The target is an HPr family phosphocarrier protein, a member of a group of small proteins best known for relaying phosphate during bacterial sugar uptake. Its binding site lies mainly on helices, where exposed nonpolar side chains are bordered by more polar strands and loops.

Target sequence: MISKKVTIKNPTGLHLRPAGLFCKMALEYESKITFRYRESEGNAKSVLSVLGACIKSGDTIEIVCEGKDESKALDAMVELVESGIGE

The starting design, a helical minibinder of 90 residues: MSREERKEKIEKRGNELFWKILESGGEEYFENIPDGKAEKYFEKIKDKRLKKYVKEFLENYVKEMGFYKNLSEEQKRRVKMLEKLLKRLQ

At the outset, the binder's first helix lays F18 and W19 against the target, with E11 and N15 supplying hydrogen bonds. Its second helix reaches target H15, L16 and L51, and its fourth gathers around target L48.

Every structure and every change in binding described here comes from prediction, with nothing measured. Each round makes a mutation in the parent sequence, meaning the best binder design so far.

## Round 1: N70D

Predicted affinity for the target is essentially unchanged after N70D. Position 70 lies in a binder loop, where neither asparagine nor aspartate keeps a steady contact with the target. The added negative charge has no evident partner, and the parent sequence stays as it is.

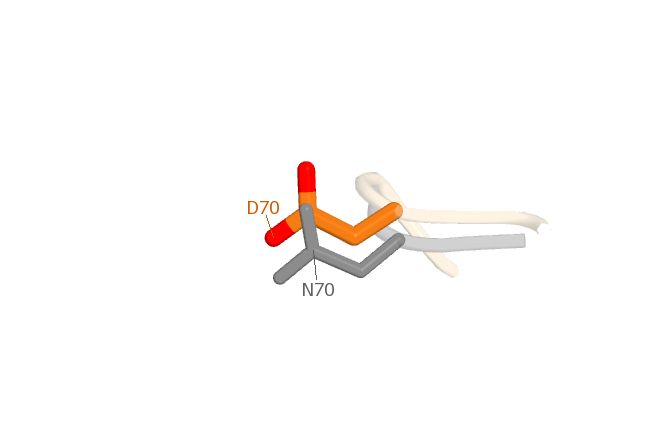
N70D, with the old binder laid onto the new pose, the old side chain gray and the new one orange; target residues, otherwise blue, are too distant to appear. Here and below, any dashes link polar atoms that lie close in one sampled model; the description keeps to bonds found in a majority of the models.

## Round 2: N15R

If N15R is tested, it should come out behind the parent sequence. On the binder's first helix, N15 hydrogen bonds to the backbone of target K45 and V47. Arginine reaches target C23 and L27 and still rests against V47, but keeps only the K45 bond. Elsewhere, binder E27 and E74 pick up target L16 and C54 respectively, while binder F30 loses target L51. The added contacts apparently cannot replace the fit of a short amide against the backbone, so N15 stays.

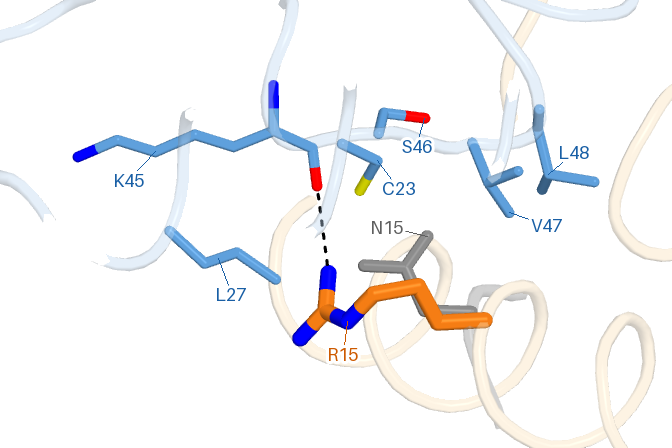
N15R beside target C23, L27, K45, S46, V47 and L48.

## Round 3: K9E

If K9E is applied to the binder, binding is expected to stay flat. Although position 9 belongs to the first helix, neither lysine nor glutamate engages the target from there, which probably explains why even a charge reversal matters so little. The mutation is not kept.

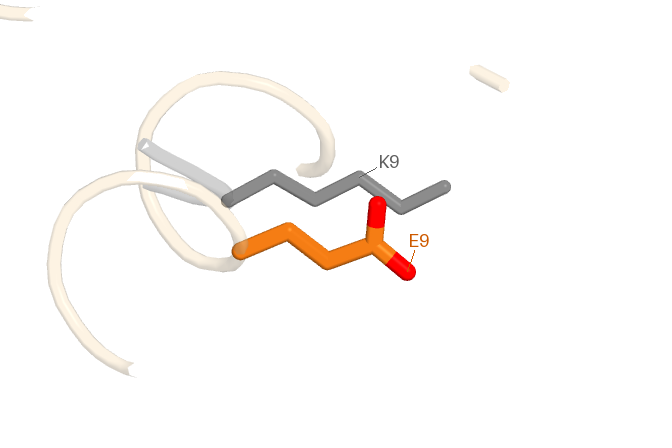
K9E, with no target residue near enough to draw.

## Round 4: F18I

Modelled affinity is sharply reduced after F18I. From the binder's first helix, the F18 ring lies against target L16, G20, V47 and L51. Glycine has no side chain, so G20 plausibly leaves room for a broad, flat ring that a shorter, branched isoleucine cannot fill. The variant cannot be placed reliably on the target, leaving its contacts unknown. F18 remains.

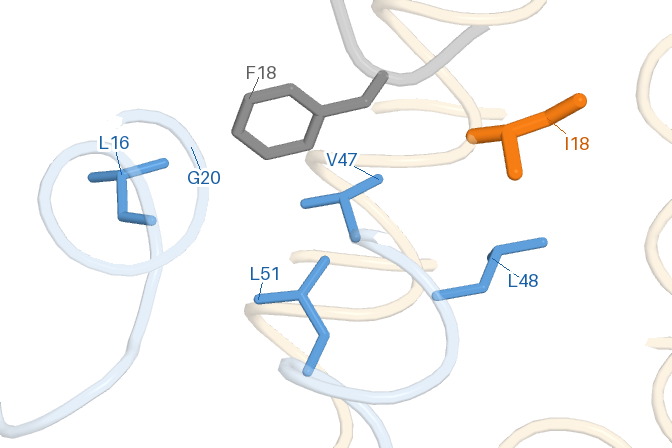
F18I laid onto the earlier design's pose, among target L16, G20, V47, L48 and L51.

## Round 5: S72T

Put to the test, S72T should finish level with the parent sequence. This binder loop serine only grazes target S40, and threonine makes no lasting contact. So faint an interaction seems to contribute little, and the parent sequence keeps serine.

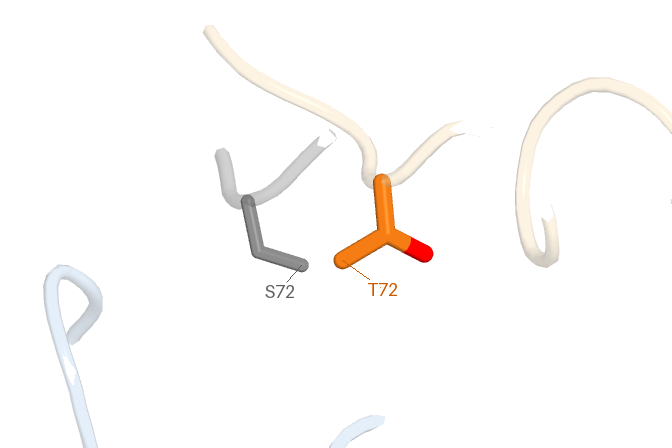
S72T, with no target residue within drawing distance.

## Round 6: F18V

With F18V in the binder, binding is predicted to fall steeply. Valine is smaller still than isoleucine, and no dependable bound arrangement emerges. Both replacements are hydrophobic, suggesting that spanning target L16, G20, V47 and L51 also takes the size or shape of phenylalanine. The mutation is set aside.

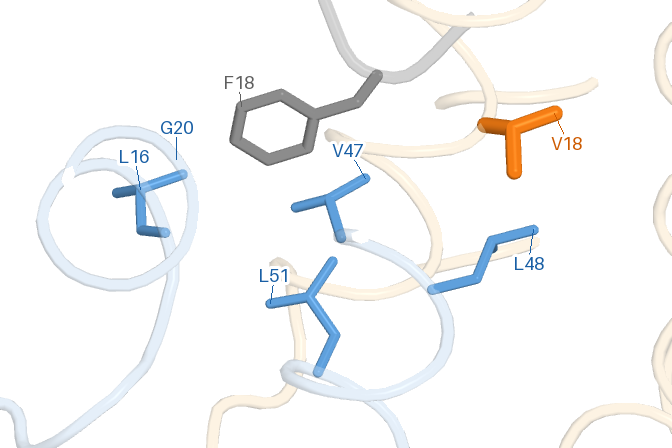
F18V superimposed on the earlier design's pose, with target L16, G20, V47, L48 and L51.

## Round 7: F57Q

Computed affinity is greatly reduced after F57Q. F57, on the binder's fourth helix, presses against target L48. Glutamine offers that leucine a polar amide, which is costly to bury without hydrogen bond partners. Loss of nonpolar cover is a likely cause, though the variant's position on the target is too uncertain to confirm it. F57 is retained.

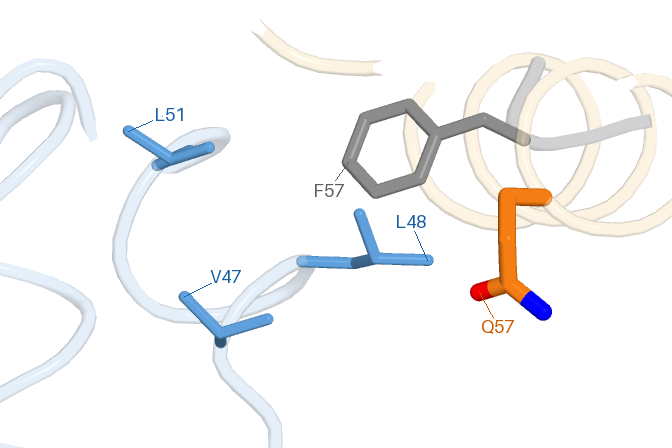
F57Q near target V47, L48 and L51.

## Round 8: N70M

If N70M is tested, it should roughly match the parent sequence. Methionine, like asparagine and aspartate, finds no stable hold on the target from this binder loop. With polar, charged and nonpolar residues faring alike, the position appears to have little say in binding, and N70 stays.

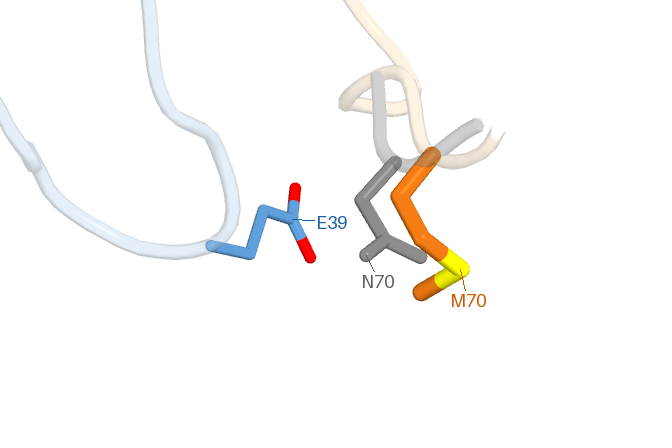
N70M with target E39.

## Round 9: F30L

If F30L is applied, predicted binding goes up. On the binder's second helix, F30 touches target L16 and L51, and its backbone hydrogen bonds to target H15. Leucine keeps only the L16 contact, but binder L22 now meets target R17 and binder E27 meets target L16. The smaller side chain may let its neighbours settle closer, a reason to look beyond the mutated residue. F30L enters the parent sequence.

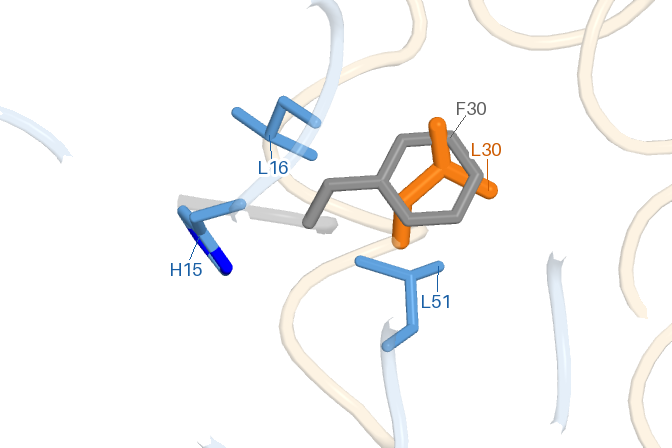
F30L alongside target H15, L16 and L51.

## Round 10: L22W

Expected affinity is about the same after L22W. Leucine on the binder's first helix contacts target R17, and tryptophan extends to target L16 as well. Binder E31 also gains L16, and binder E64 bonds to the backbone of target S49, but binder E27 and L30 both lose L16. Gains and losses seem to cancel, so L22 remains.

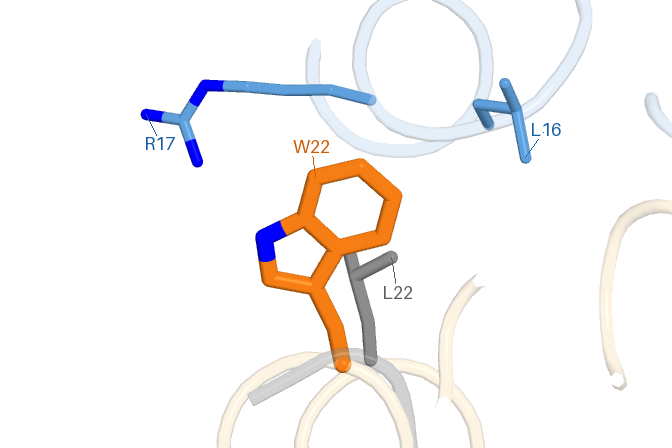
L22W next to target L16 and R17.

## Round 11: P34S

In a test, P34S should come out even with the parent sequence. P34, on the binder's second helix, touches target H15 in the starting design but has no steady partner in the current parent sequence. Serine merely brushes target L51 and C54, and its small polar side chain presumably offers them little. It is not adopted.

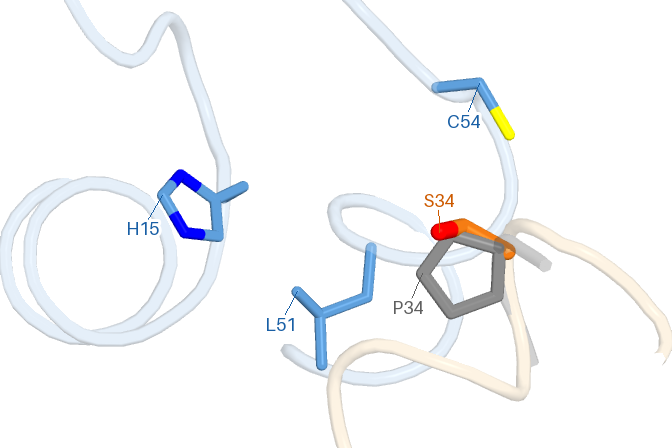
P34S with target H15, L51 and C54.

## Round 12: F18V

If F18V is applied to the binder now carrying F30L, computed binding drops heavily. The ring that covers target L16, G20, V47 and L51 is gone, and again no trustworthy placement results. The gain at position 30 does not appear to ease the dependence on F18, which stays.

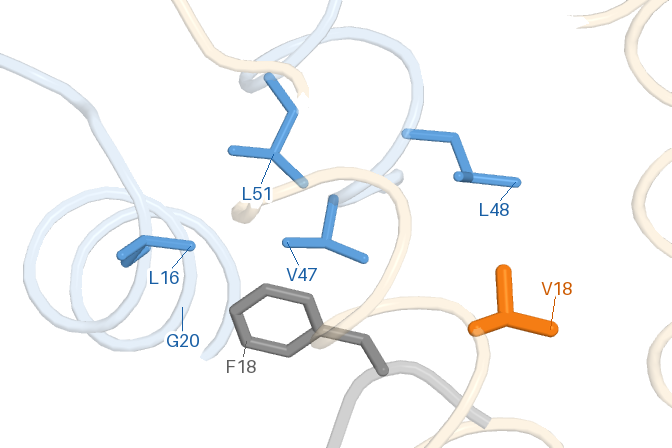
F18V overlaid on the earlier design's pose, beside target L16, G20, V47, L48 and L51.

## Round 13: V79L

Predicted affinity holds roughly steady after V79L. Neither valine nor leucine at this spot on the binder's fifth helix has a persistent target contact, so the extra carbon probably adds nothing to the interface. The parent sequence is left alone.

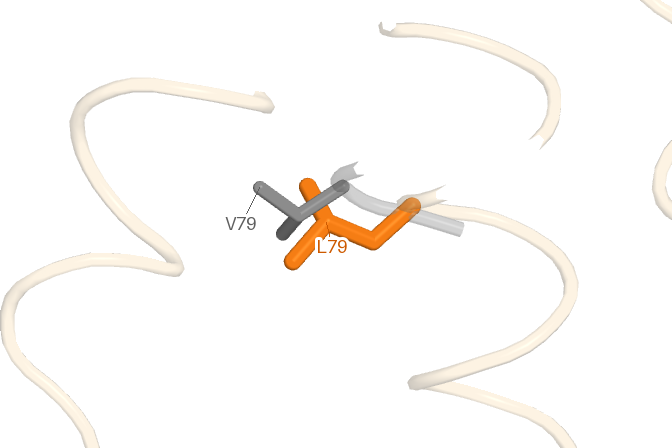
V79L, with no target residue close enough to show.

## Round 14: Y61F

If Y61F is tested, it should come out far ahead of the parent sequence. Tyrosine on the binder's fourth helix contacts only target L48, whereas phenylalanine covers L48, L51 and G52. The residues differ by a hydroxyl, and removing it plausibly lets the ring sit deeper on this nonpolar patch without burying a polar group.

The surroundings shift too. Binder M65 gains target G52, binder E64 trades its hydrogen bond to target S46 for contact with S49, and binder E31 replaces E27 against target L16. Binder N15 loses its packing against target V47. Y61F joins F30L in the parent sequence.

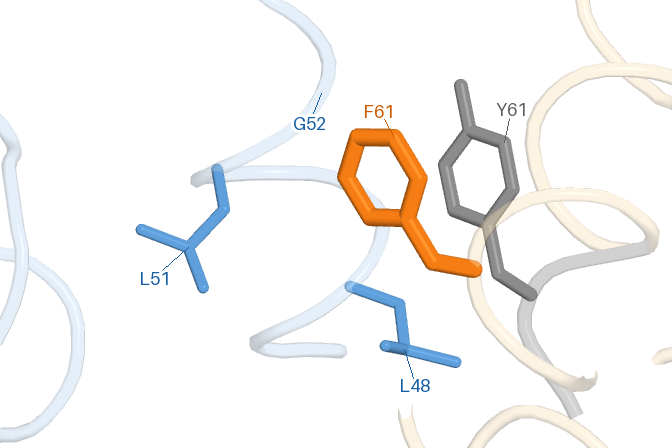
Y61F facing target L48, L51 and G52.

## Round 15: E31Y

With E31Y applied, modelled binding stays about flat. Glutamate on the binder's second helix leans on target L16, while tyrosine leans on target H15 instead. This looks like an even exchange, and E31 is kept.

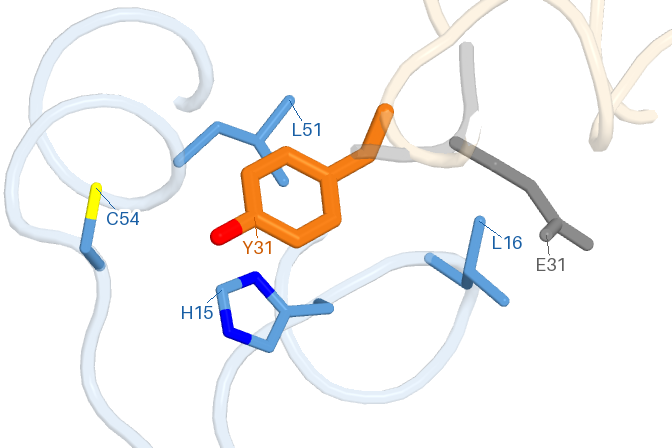
E31Y near target H15, L16, L51 and C54.

## Round 16: P34L

Affinity for the target is predicted to improve after P34L. Proline has no steady contact here, and leucine only skims target L16 and L51, so the contacts hardly explain the gain. Removing proline can favor a helix, but serine brought no benefit, albeit before Y61F. Leucine's nonpolar bulk or stronger helical preference may be responsible. P34L is carried forward.

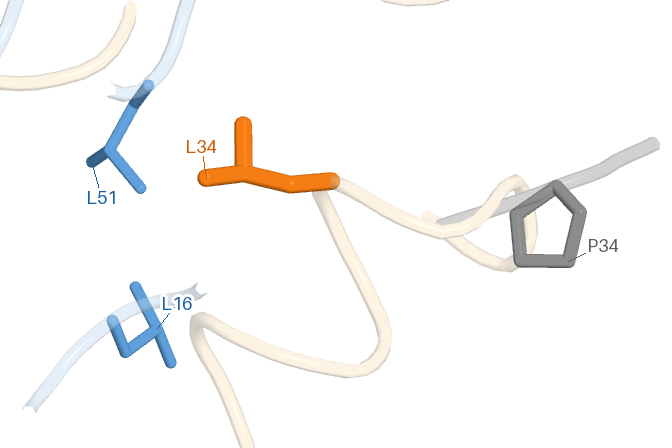
P34L, with the old binder laid onto the new pose, beside target L16 and L51.

## The resulting design

The best design overall is F30L/P34L/Y61F. It is predicted to bind far better than the start, and its interface is modelled with confidence.

Final sequence: MSREERKEKIEKRGNELFWKILESGGEEYLENILDGKAEKYFEKIKDKRLKKYVKEFLENFVKEMGFYKNLSEEQKRRVKMLEKLLKRLQ

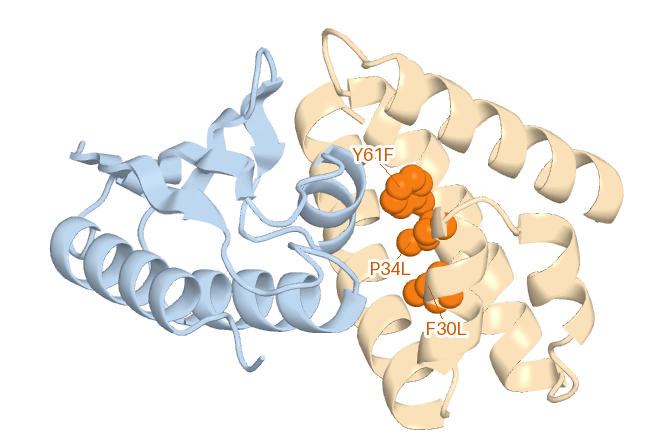
The whole final complex, with the target pale blue, the binder pale orange and the side chains changed by F30L/P34L/Y61F as orange spheres.

## What this target wants from a binder

The predictions favor aromatic, nonpolar cover for the target's exposed helices. Binder F18 spans target L16, G20, V47 and L51, with binder W19 beside it on target G20 and K24. Binder F57 and F61 share target L48 and L51, and F61 and M65 reach target G52. Phenylalanine is the best residue tried at binder positions 18, 57 and 61, while leucine is preferred at 30 and 34.

Polar contacts surround this core. The short amide of binder N15 bonds to the backbone of target K45 and V47, and binder E11 bonds to target N43. In the final model, binder E27 and E74 form salt bridges with target R17 and K56, and binder Y68, Q75 and R78 bond to the target backbone at S49, G52 and L51, respectively. Of these binder residues only N15 is probed by mutation, so the others' importance is less certain.

The predictions argue against small branched residues at binder position 18, glutamine at 57, a ring hydroxyl at 61 and arginine at 15. They give little reason to pursue binder positions 9, 70, 72 or 79, or larger rings at 22 and 31, which mostly rearrange contacts without improving predicted binding.